The target is the single-stranded DNA-binding protein of Enterococcus plantarum, possibly just one domain of it. Proteins of this family coat exposed DNA during replication and repair.

Target sequence: MERGSLMNADNLVVLNGRLTKEVDLRYSQNGNAVAKFTVAVSRSRKEQDGSRKADFHNCIAFLKTAEIIADHFIKGSMIGIVGELQDNNYEKDGVKHYNKQIVVDTFGFRESRASSDN

The binder is a nanobody, numbered sequentially along its chain rather than by an antibody scheme.

Starting sequence: QVQLQESGGGLVQAGGSLRLSCAASGSTSSIYRMGWYRQAPGKQRELVAVIFRRNINYADSVKGRFTISRDNAKNTVYLQMDSLRPEDTAVYYCNAKTSSDLDVLYWGQGTQVTVSS

The site combines a strand and turn, which include target Leu25, Tyr27, Gln29 and Gly31, with a helix bearing Lys64, Glu67 and Asp71. At the outset, the nanobody's framework lies against the strand and turn, while charged residues in its CDR loops reach the helix.

All structures and outcomes here are computed predictions, not measurements. Each step makes replacements in the parent sequence, the best design up to that point, and is compared with it.

## Step 1: Positions 33 and 102

Glutamine in place of Arg33 in CDR1, with tyrosine in place of Leu102 in CDR3, is predicted to weaken binding. Arg33 rests on target Tyr27 and forms a salt bridge with Glu67, whereas Leu102 has no stable contact. The variant cannot be placed reliably. Losing the charge is a plausible cause, though the tyrosine may contribute. The parent sequence stands.

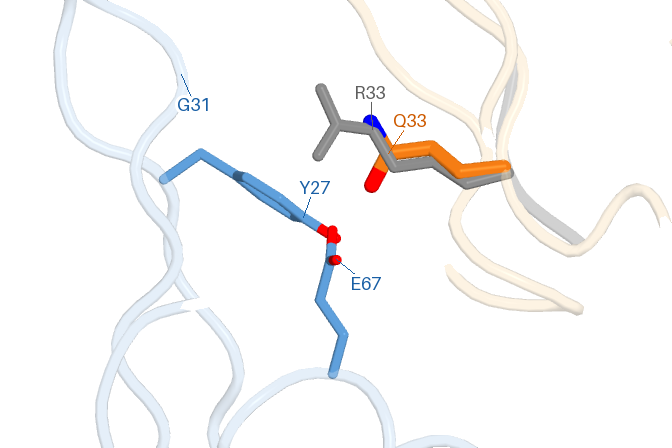
Glutamine in place of Arg33, overlaid on the parent pose near target Tyr27, Gly31 and Glu67, with the old side chain gray, the new one orange and target residues blue. In every panel, a dashed line is a polar contact in that particular model; the discussion ignores those that don't recur across predictions.

## Step 2: Positions 32 and 52

Methionine in place of Tyr32 and tyrosine in place of Phe52 are together predicted to weaken binding. Tyr32 only grazes target Glu67, but Phe52, in CDR2, lies against Leu25, Glu67 and Asp71. An added hydroxyl may fit poorly there, although without a dependable pose this is conjecture. Neither replacement is kept.

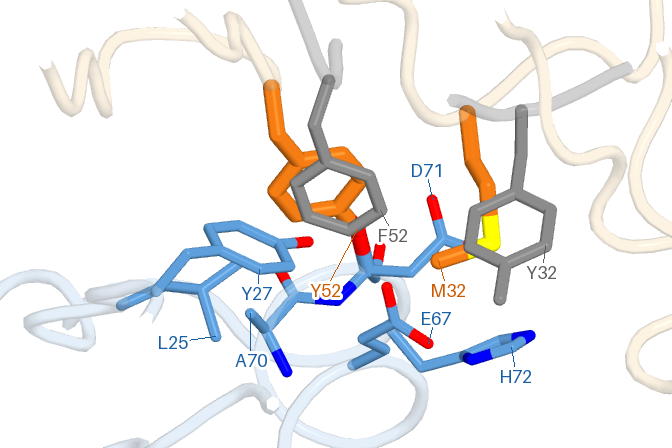
Tyrosine at 52 and methionine at 32, near target Leu25, Glu67 and Asp71.

## Step 3: Positions 33 and 57

With phenylalanine in place of Arg33 and tyrosine in place of Asn57 in CDR2, binding is predicted to weaken. Both original residues touch target Tyr27. Rings could in principle stack there, but phenylalanine cannot pair with Glu67 as arginine does. No convincing pose emerges, and both replacements are dropped.

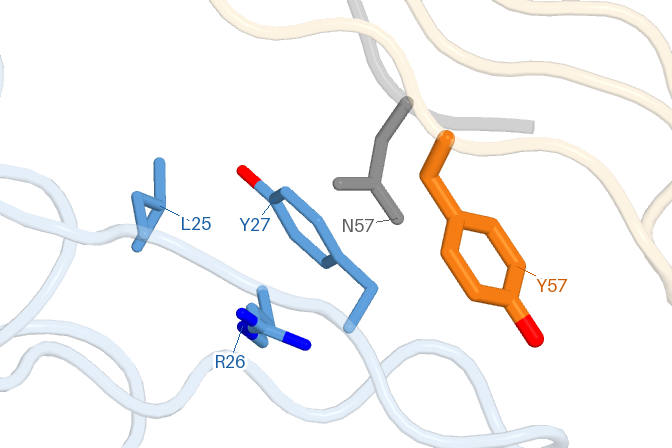
Tyrosine in place of Asn57, beside target Leu25, Arg26 and Tyr27.

## Step 4: Positions 32 and 53

Glycine in place of Tyr32 and asparagine in place of Arg53 leave predicted binding about the same. The marginal contact with target Glu67 disappears, as does the packing of binder Glu46 on target Gln29. In CDR2, Asn53 offers Asp71 a hydrogen bond instead of a salt bridge, suggesting that this charge is dispensable. The parent sequence is unchanged.

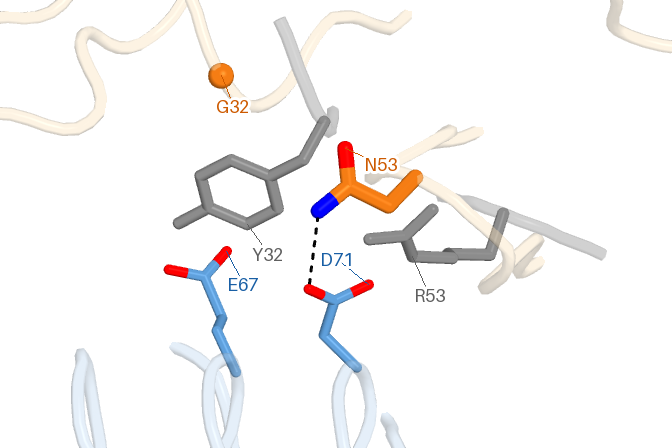
Asparagine at 53 and glycine at 32, with target Glu67 and Asp71.

## Step 5: Positions 55 and 102

Tyrosine in place of Asn55 in CDR2, with aspartate in place of Leu102, is predicted to strengthen binding greatly. Neither old residue holds a lasting contact. Tyr55 now lies against target Glu22, Leu25 and Ala70, hydrogen bonding to Glu22 and the Ala70 backbone, while Asp102 forms a salt bridge with Lys64. Binder Arg54 also gains bonds to Glu22 and the Ala70 backbone.

The gain probably comes from enlarging the interface, though it cannot be divided between the replacements. This variant becomes the parent sequence.

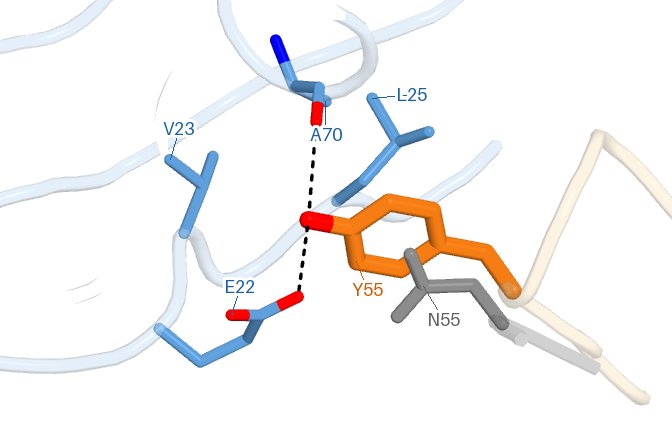
Tyrosine in place of Asn55, among target Glu22, Val23, Leu25 and Ala70.

## Step 6: Positions 32, 52 and 105

Arginine in place of Tyr32, leucine in place of Phe52 and aspartate in place of Leu105 are jointly predicted to strengthen binding. Arg32 forms a salt bridge with target Glu67, although it also lies against the like-charged Lys64. Leu52 still meets Glu67 and Asp71 but gives up Leu25 and Tyr27. Binder Arg53 trades its salt bridge with Asp71 for backbone hydrogen bonds, and position 105 in CDR3 stays out of contact. No single replacement can be credited, and all three are carried forward.

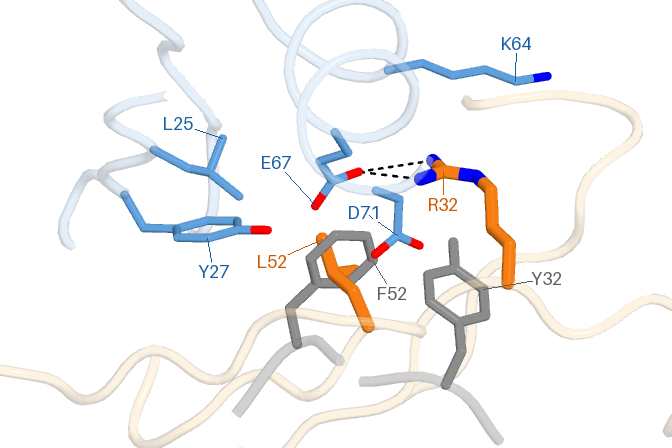
Leucine at 52 and arginine at 32, with target Leu25, Tyr27, Lys64, Glu67 and Asp71.

## Step 7: Positions 99 and 100

Predicted binding hardly moves with aspartate in place of Ser99 and threonine in place of Ser100, both in CDR3. Residue 99 bonds to target Lys64 through its backbone, which aspartate does equally well, and the new charge finds no salt bridge. Residue 100 still only brushes Lys64. Neither replacement is adopted.

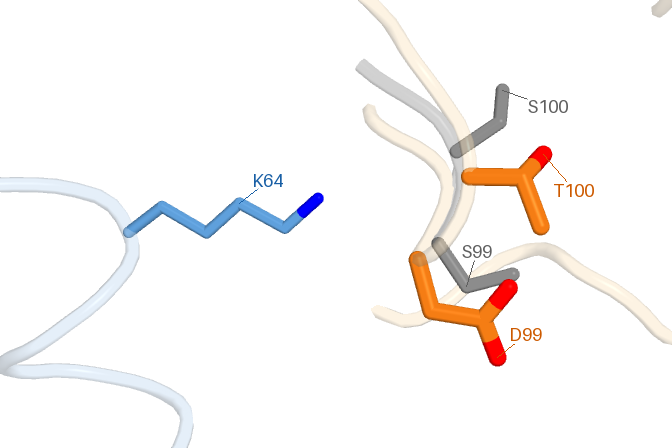
Aspartate at 99 and threonine at 100, beside target Lys64.

## Step 8: Positions 32, 50 and 99

Histidine in place of Arg32, tyrosine in place of Val50 and glutamine in place of Ser99 are predicted to weaken binding sharply. In the parent sequence, Arg32 pairs with target Glu67, Ser99 bonds to Lys64, and Val50 in CDR2 sits against Tyr27. A large ring may crowd the space that valine fills, but the variant has no trustworthy pose to confirm this. It is discarded.

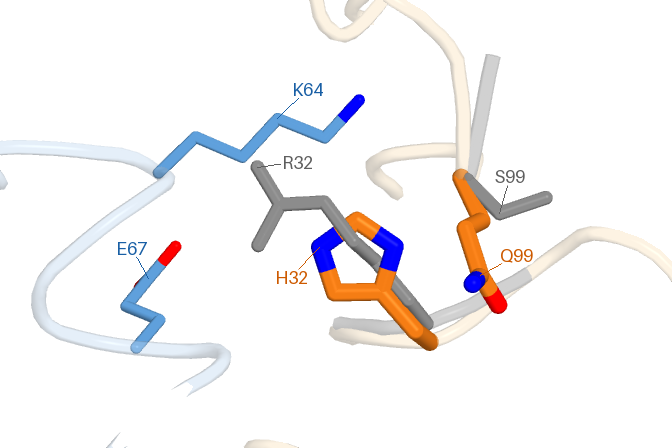
Histidine at 32 and glutamine at 99, overlaid on the parent pose near target Lys64 and Glu67.

## Step 9: Positions 53, 55 and 100

Lysine in place of Arg53, phenylalanine in place of Tyr55 and phenylalanine in place of Ser100 make little difference to predicted binding. Lys53 keeps a backbone bond to target Asp71, and Phe100 makes no lasting contact. Phe55 loses the hydrogen bonds to Glu22 and the Val23 backbone but still covers Leu25 and Ala70, so the ring's packing seems to matter more than its hydroxyl. The parent sequence remains.

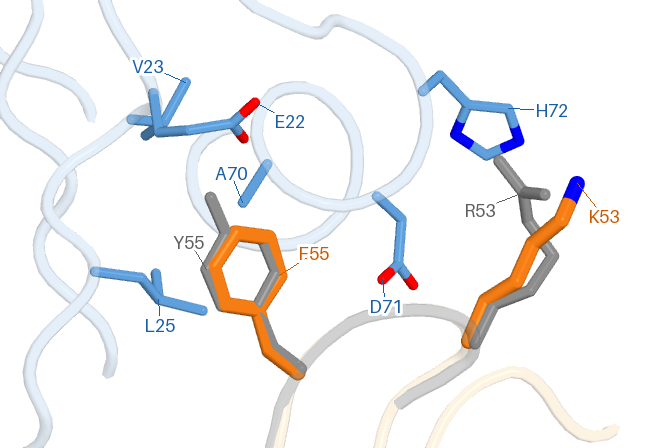
Phenylalanine at 55 and lysine at 53, with target Glu22, Leu25, Ala70 and Asp71.

## Step 10: Positions 33, 52 and 57

Tyrosine in place of Arg33, lysine in place of Leu52 and tyrosine in place of Asn57 are predicted to weaken binding severely. Arg33 bonds to target Glu67 and the Gly31 backbone, and Asn57 touches Tyr27. Leu52 lies against Glu67 and Asp71, where lysine might seem suitable, but burying a charge is costly unless it pairs closely. The variant's placement is too uncertain to assign blame, and it is set aside.

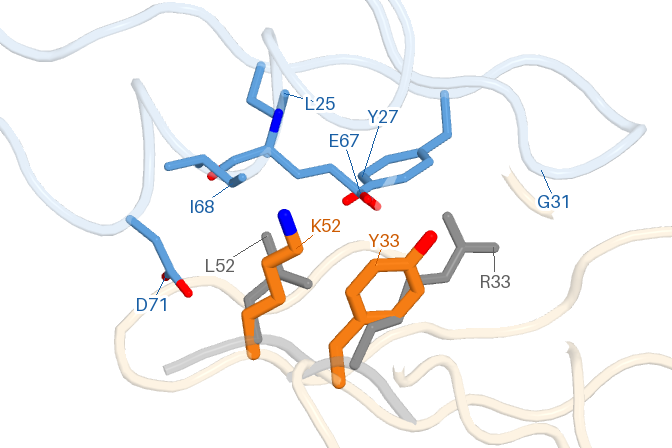
Lysine at 52 and tyrosine at 33, overlaid on the parent pose near target Tyr27, Glu67 and Asp71.

## Step 11: Position 53

Leucine in place of Arg53, on its own, leaves predicted binding essentially unaltered. Leucine still touches target Asp71 and keeps the hydrogen bond made by its own backbone. Since it has neither charge nor a polar tip, the main chain appears to do the useful work here. Arg53 stays.

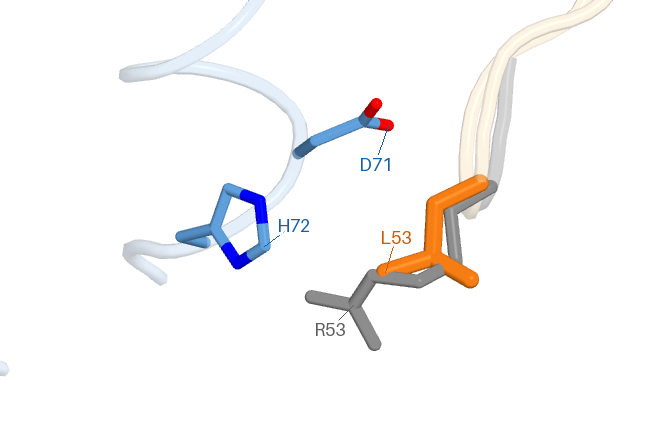
Leucine in place of Arg53, next to target Asp71 and His72.

## Step 12: Positions 33 and 102

Tyrosine in place of Arg33 with alanine in place of Asp102 is predicted to weaken binding greatly. Tyr33 lies against target Tyr27 and Glu67 but loses the salt bridge and the bond to the Gly31 backbone. Binder Lys97 picks up Glu67, while Tyr55 loses its bond to Glu22. Ala102 touches Lys64 much as Asp102 now does, which makes the arginine the likelier loss. Both replacements are rejected.

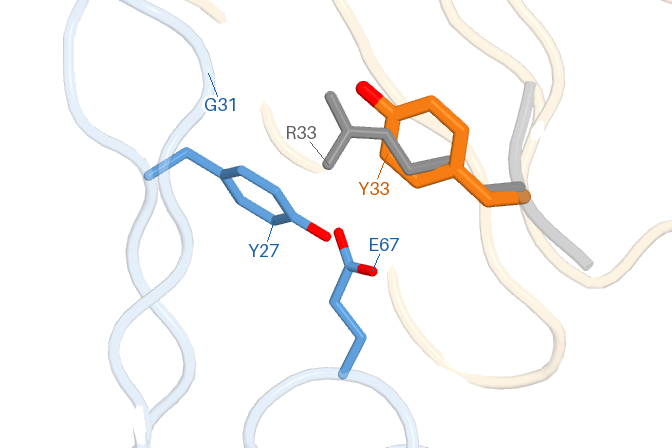
Tyrosine in place of Arg33, with target Tyr27, Gly31 and Glu67.

## Step 13: Positions 32, 52 and 53

Isoleucine in place of Arg32, phenylalanine in place of Leu52 and serine in place of Arg53 leave predicted binding about level. Ile32 gives up target Glu67 and Lys64, Phe52 regains Leu25, and Ser53 hydrogen bonds to Asp71. Binder Arg33 and Asn57 add contacts along the target strand. Gains may offset losses, but Arg32 is evidently not essential in this setting. The parent sequence is retained.

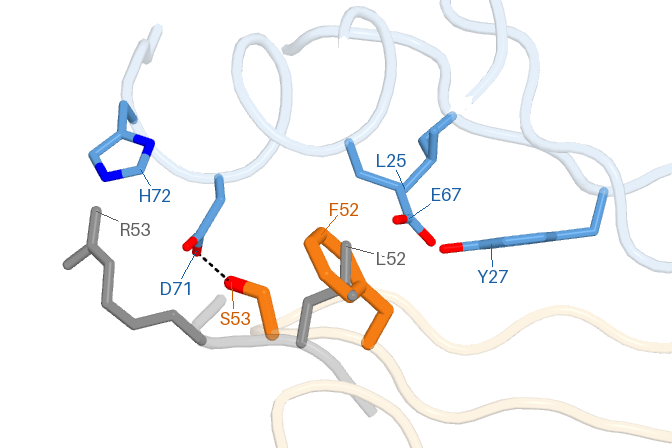
Phenylalanine at 52 and serine at 53, with target Leu25, Glu67 and Asp71.

## Step 14: Position 55

Arginine in place of Tyr55 is predicted to strengthen binding. Like the ring, its long side chain covers target Leu25 and Ala70 and bonds to the Val23 backbone. It also turns the hydrogen bond with Glu22 into a salt bridge and reaches the Ala70 backbone, while its own backbone bonds to Asp71.

This lone replacement earns the credit, probably because it adds a complementary charge without giving up packing. Arg55 enters the parent sequence.

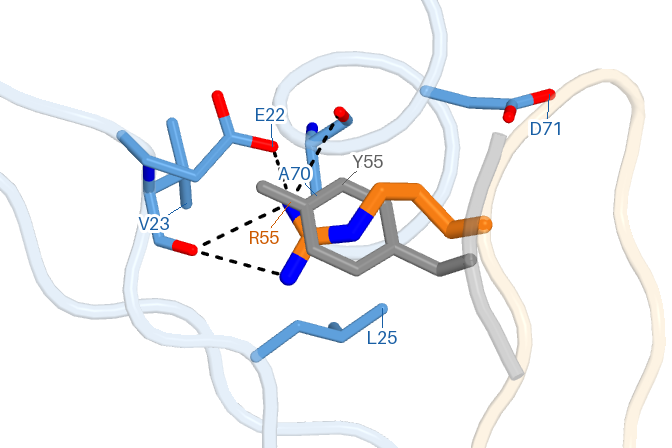
Arginine in place of Tyr55, among target Glu22, Val23, Leu25, Ala70 and Asp71.

## Step 15: Position 100

Tyrosine in place of Ser100 has no clear effect on predicted binding. Serine's backbone bond to target Lys64 gives way to a glancing contact, while binder Asp102 settles against that lysine. The ring seems to find little surface to cover, and serine is kept.

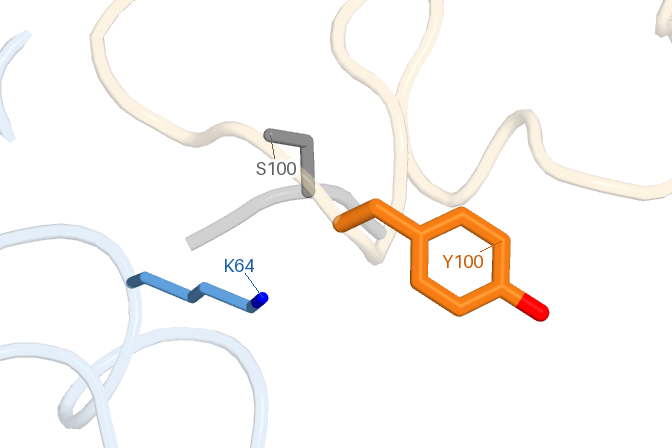
Tyrosine in place of Ser100, beside target Lys64.

## Step 16: Positions 32 and 55

With asparagine in place of Arg32 and glycine in place of Arg55, binding is predicted to weaken drastically. Neither new residue stays in touch with the target, so the salt bridges to Glu67 and Glu22 go, along with the packing on Leu25 and Ala70. Binder Arg33 and Tyr37 also release target Gly31. Since step 13 tolerates the loss of Arg32, glycine is the stronger suspect. Both arginines remain.

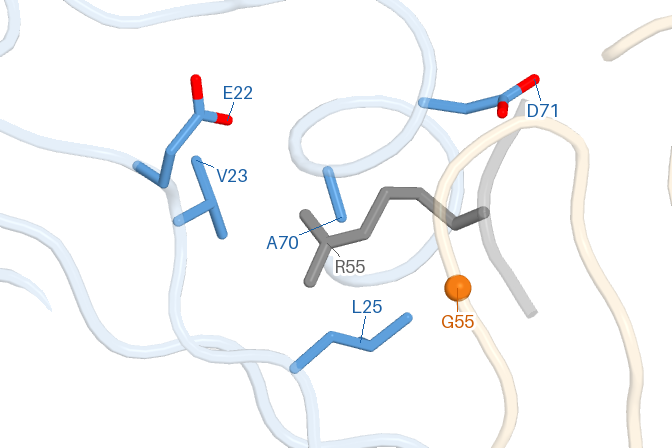
Glycine in place of Arg55, with target Glu22, Leu25, Ala70 and Asp71.

## Step 17: Position 53

Lysine in place of Arg53 neither strengthens nor weakens predicted binding appreciably. Contacts with target His72 and the Asp71 backbone are lost, but the bond from the binder's backbone to Asp71 persists. The side chain again seems secondary, and the parent sequence holds.

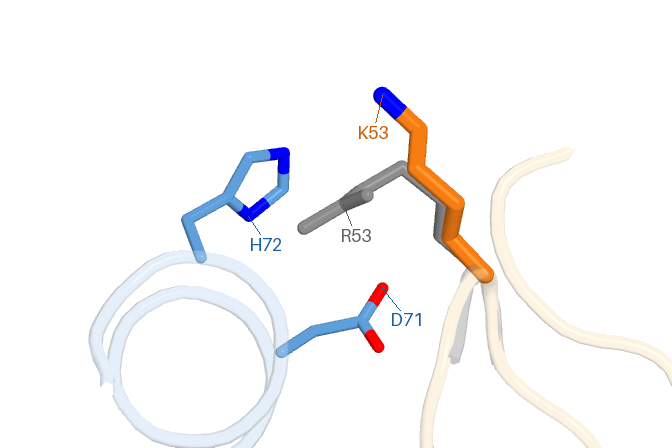
Lysine in place of Arg53, near target Asp71 and His72.

## Step 18: Position 52

Alanine in place of Leu52 is predicted to weaken binding. Leucine rests on target Glu67 and Asp71, whereas alanine scarcely reaches Asp71. Binder Arg53 loses its backbone bond to Asp71, and Arg33 and Tyr37 lose target Gly31. Bulk at 52 therefore appears to seat the surrounding interface, and leucine is retained.

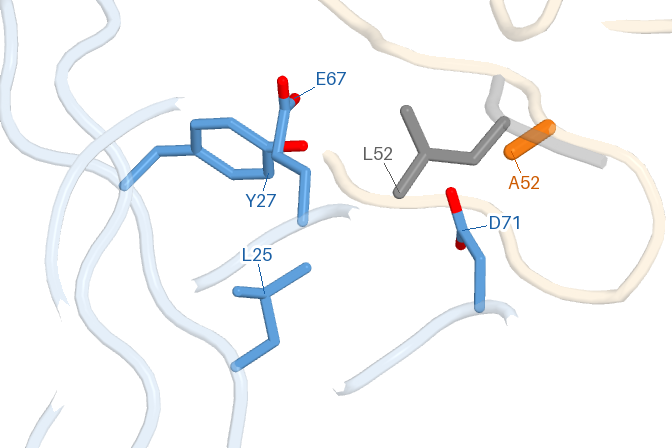
Alanine in place of Leu52, with target Leu25, Tyr27, Glu67 and Asp71.

## What the target favors

The best design is the product of step 14, carrying Arg32, Leu52, Arg55, Asp102 and Asp105. Its interface is modelled with confidence, and it is predicted to bind far more strongly than the starting nanobody.

Final sequence: QVQLQESGGGLVQAGGSLRLSCAASGSTSSIRRMGWYRQAPGKQRELVAVILRRRINYADSVKGRFTISRDNAKNTVYLQMDSLRPEDTAVYYCNAKTSSDDDVDYWGQGTQVTVSS

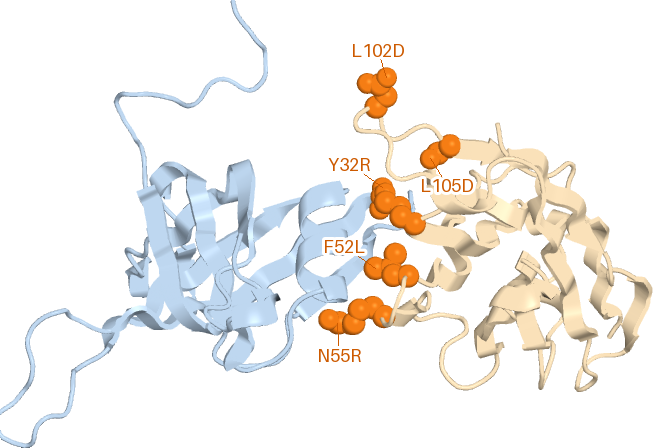
The final complex, with the target pale blue, the binder pale orange and side chains that differ from the start as orange spheres.

The predictions favor positive charge facing the target's acidic residues. Binder position 55 is best served by arginine, which covers target Leu25 and Ala70 and joins binder Arg54 in pairing with Glu22; an aromatic ring is second best. Arg33 is worth keeping opposite target Glu67, since every variant without it fares worse, although it is never replaced alone. Position 52 calls for a sizeable nonpolar side chain such as leucine or phenylalanine.

Binder Tyr37, Glu46, Leu47, Val50 and Asn57 hold the target's strand and turn, while CDR3 meets target Lys64 through backbone bonds and a salt bridge from Asp101. Positions 53 and 100 accept varied side chains, and 32 and 99 allow some latitude. The predictions argue against trimming 52 or 55 to a very small residue and, less certainly because the replacements come in groups, against neutral residues at 33, tyrosine at 50 or 57, and tyrosine or lysine at 52.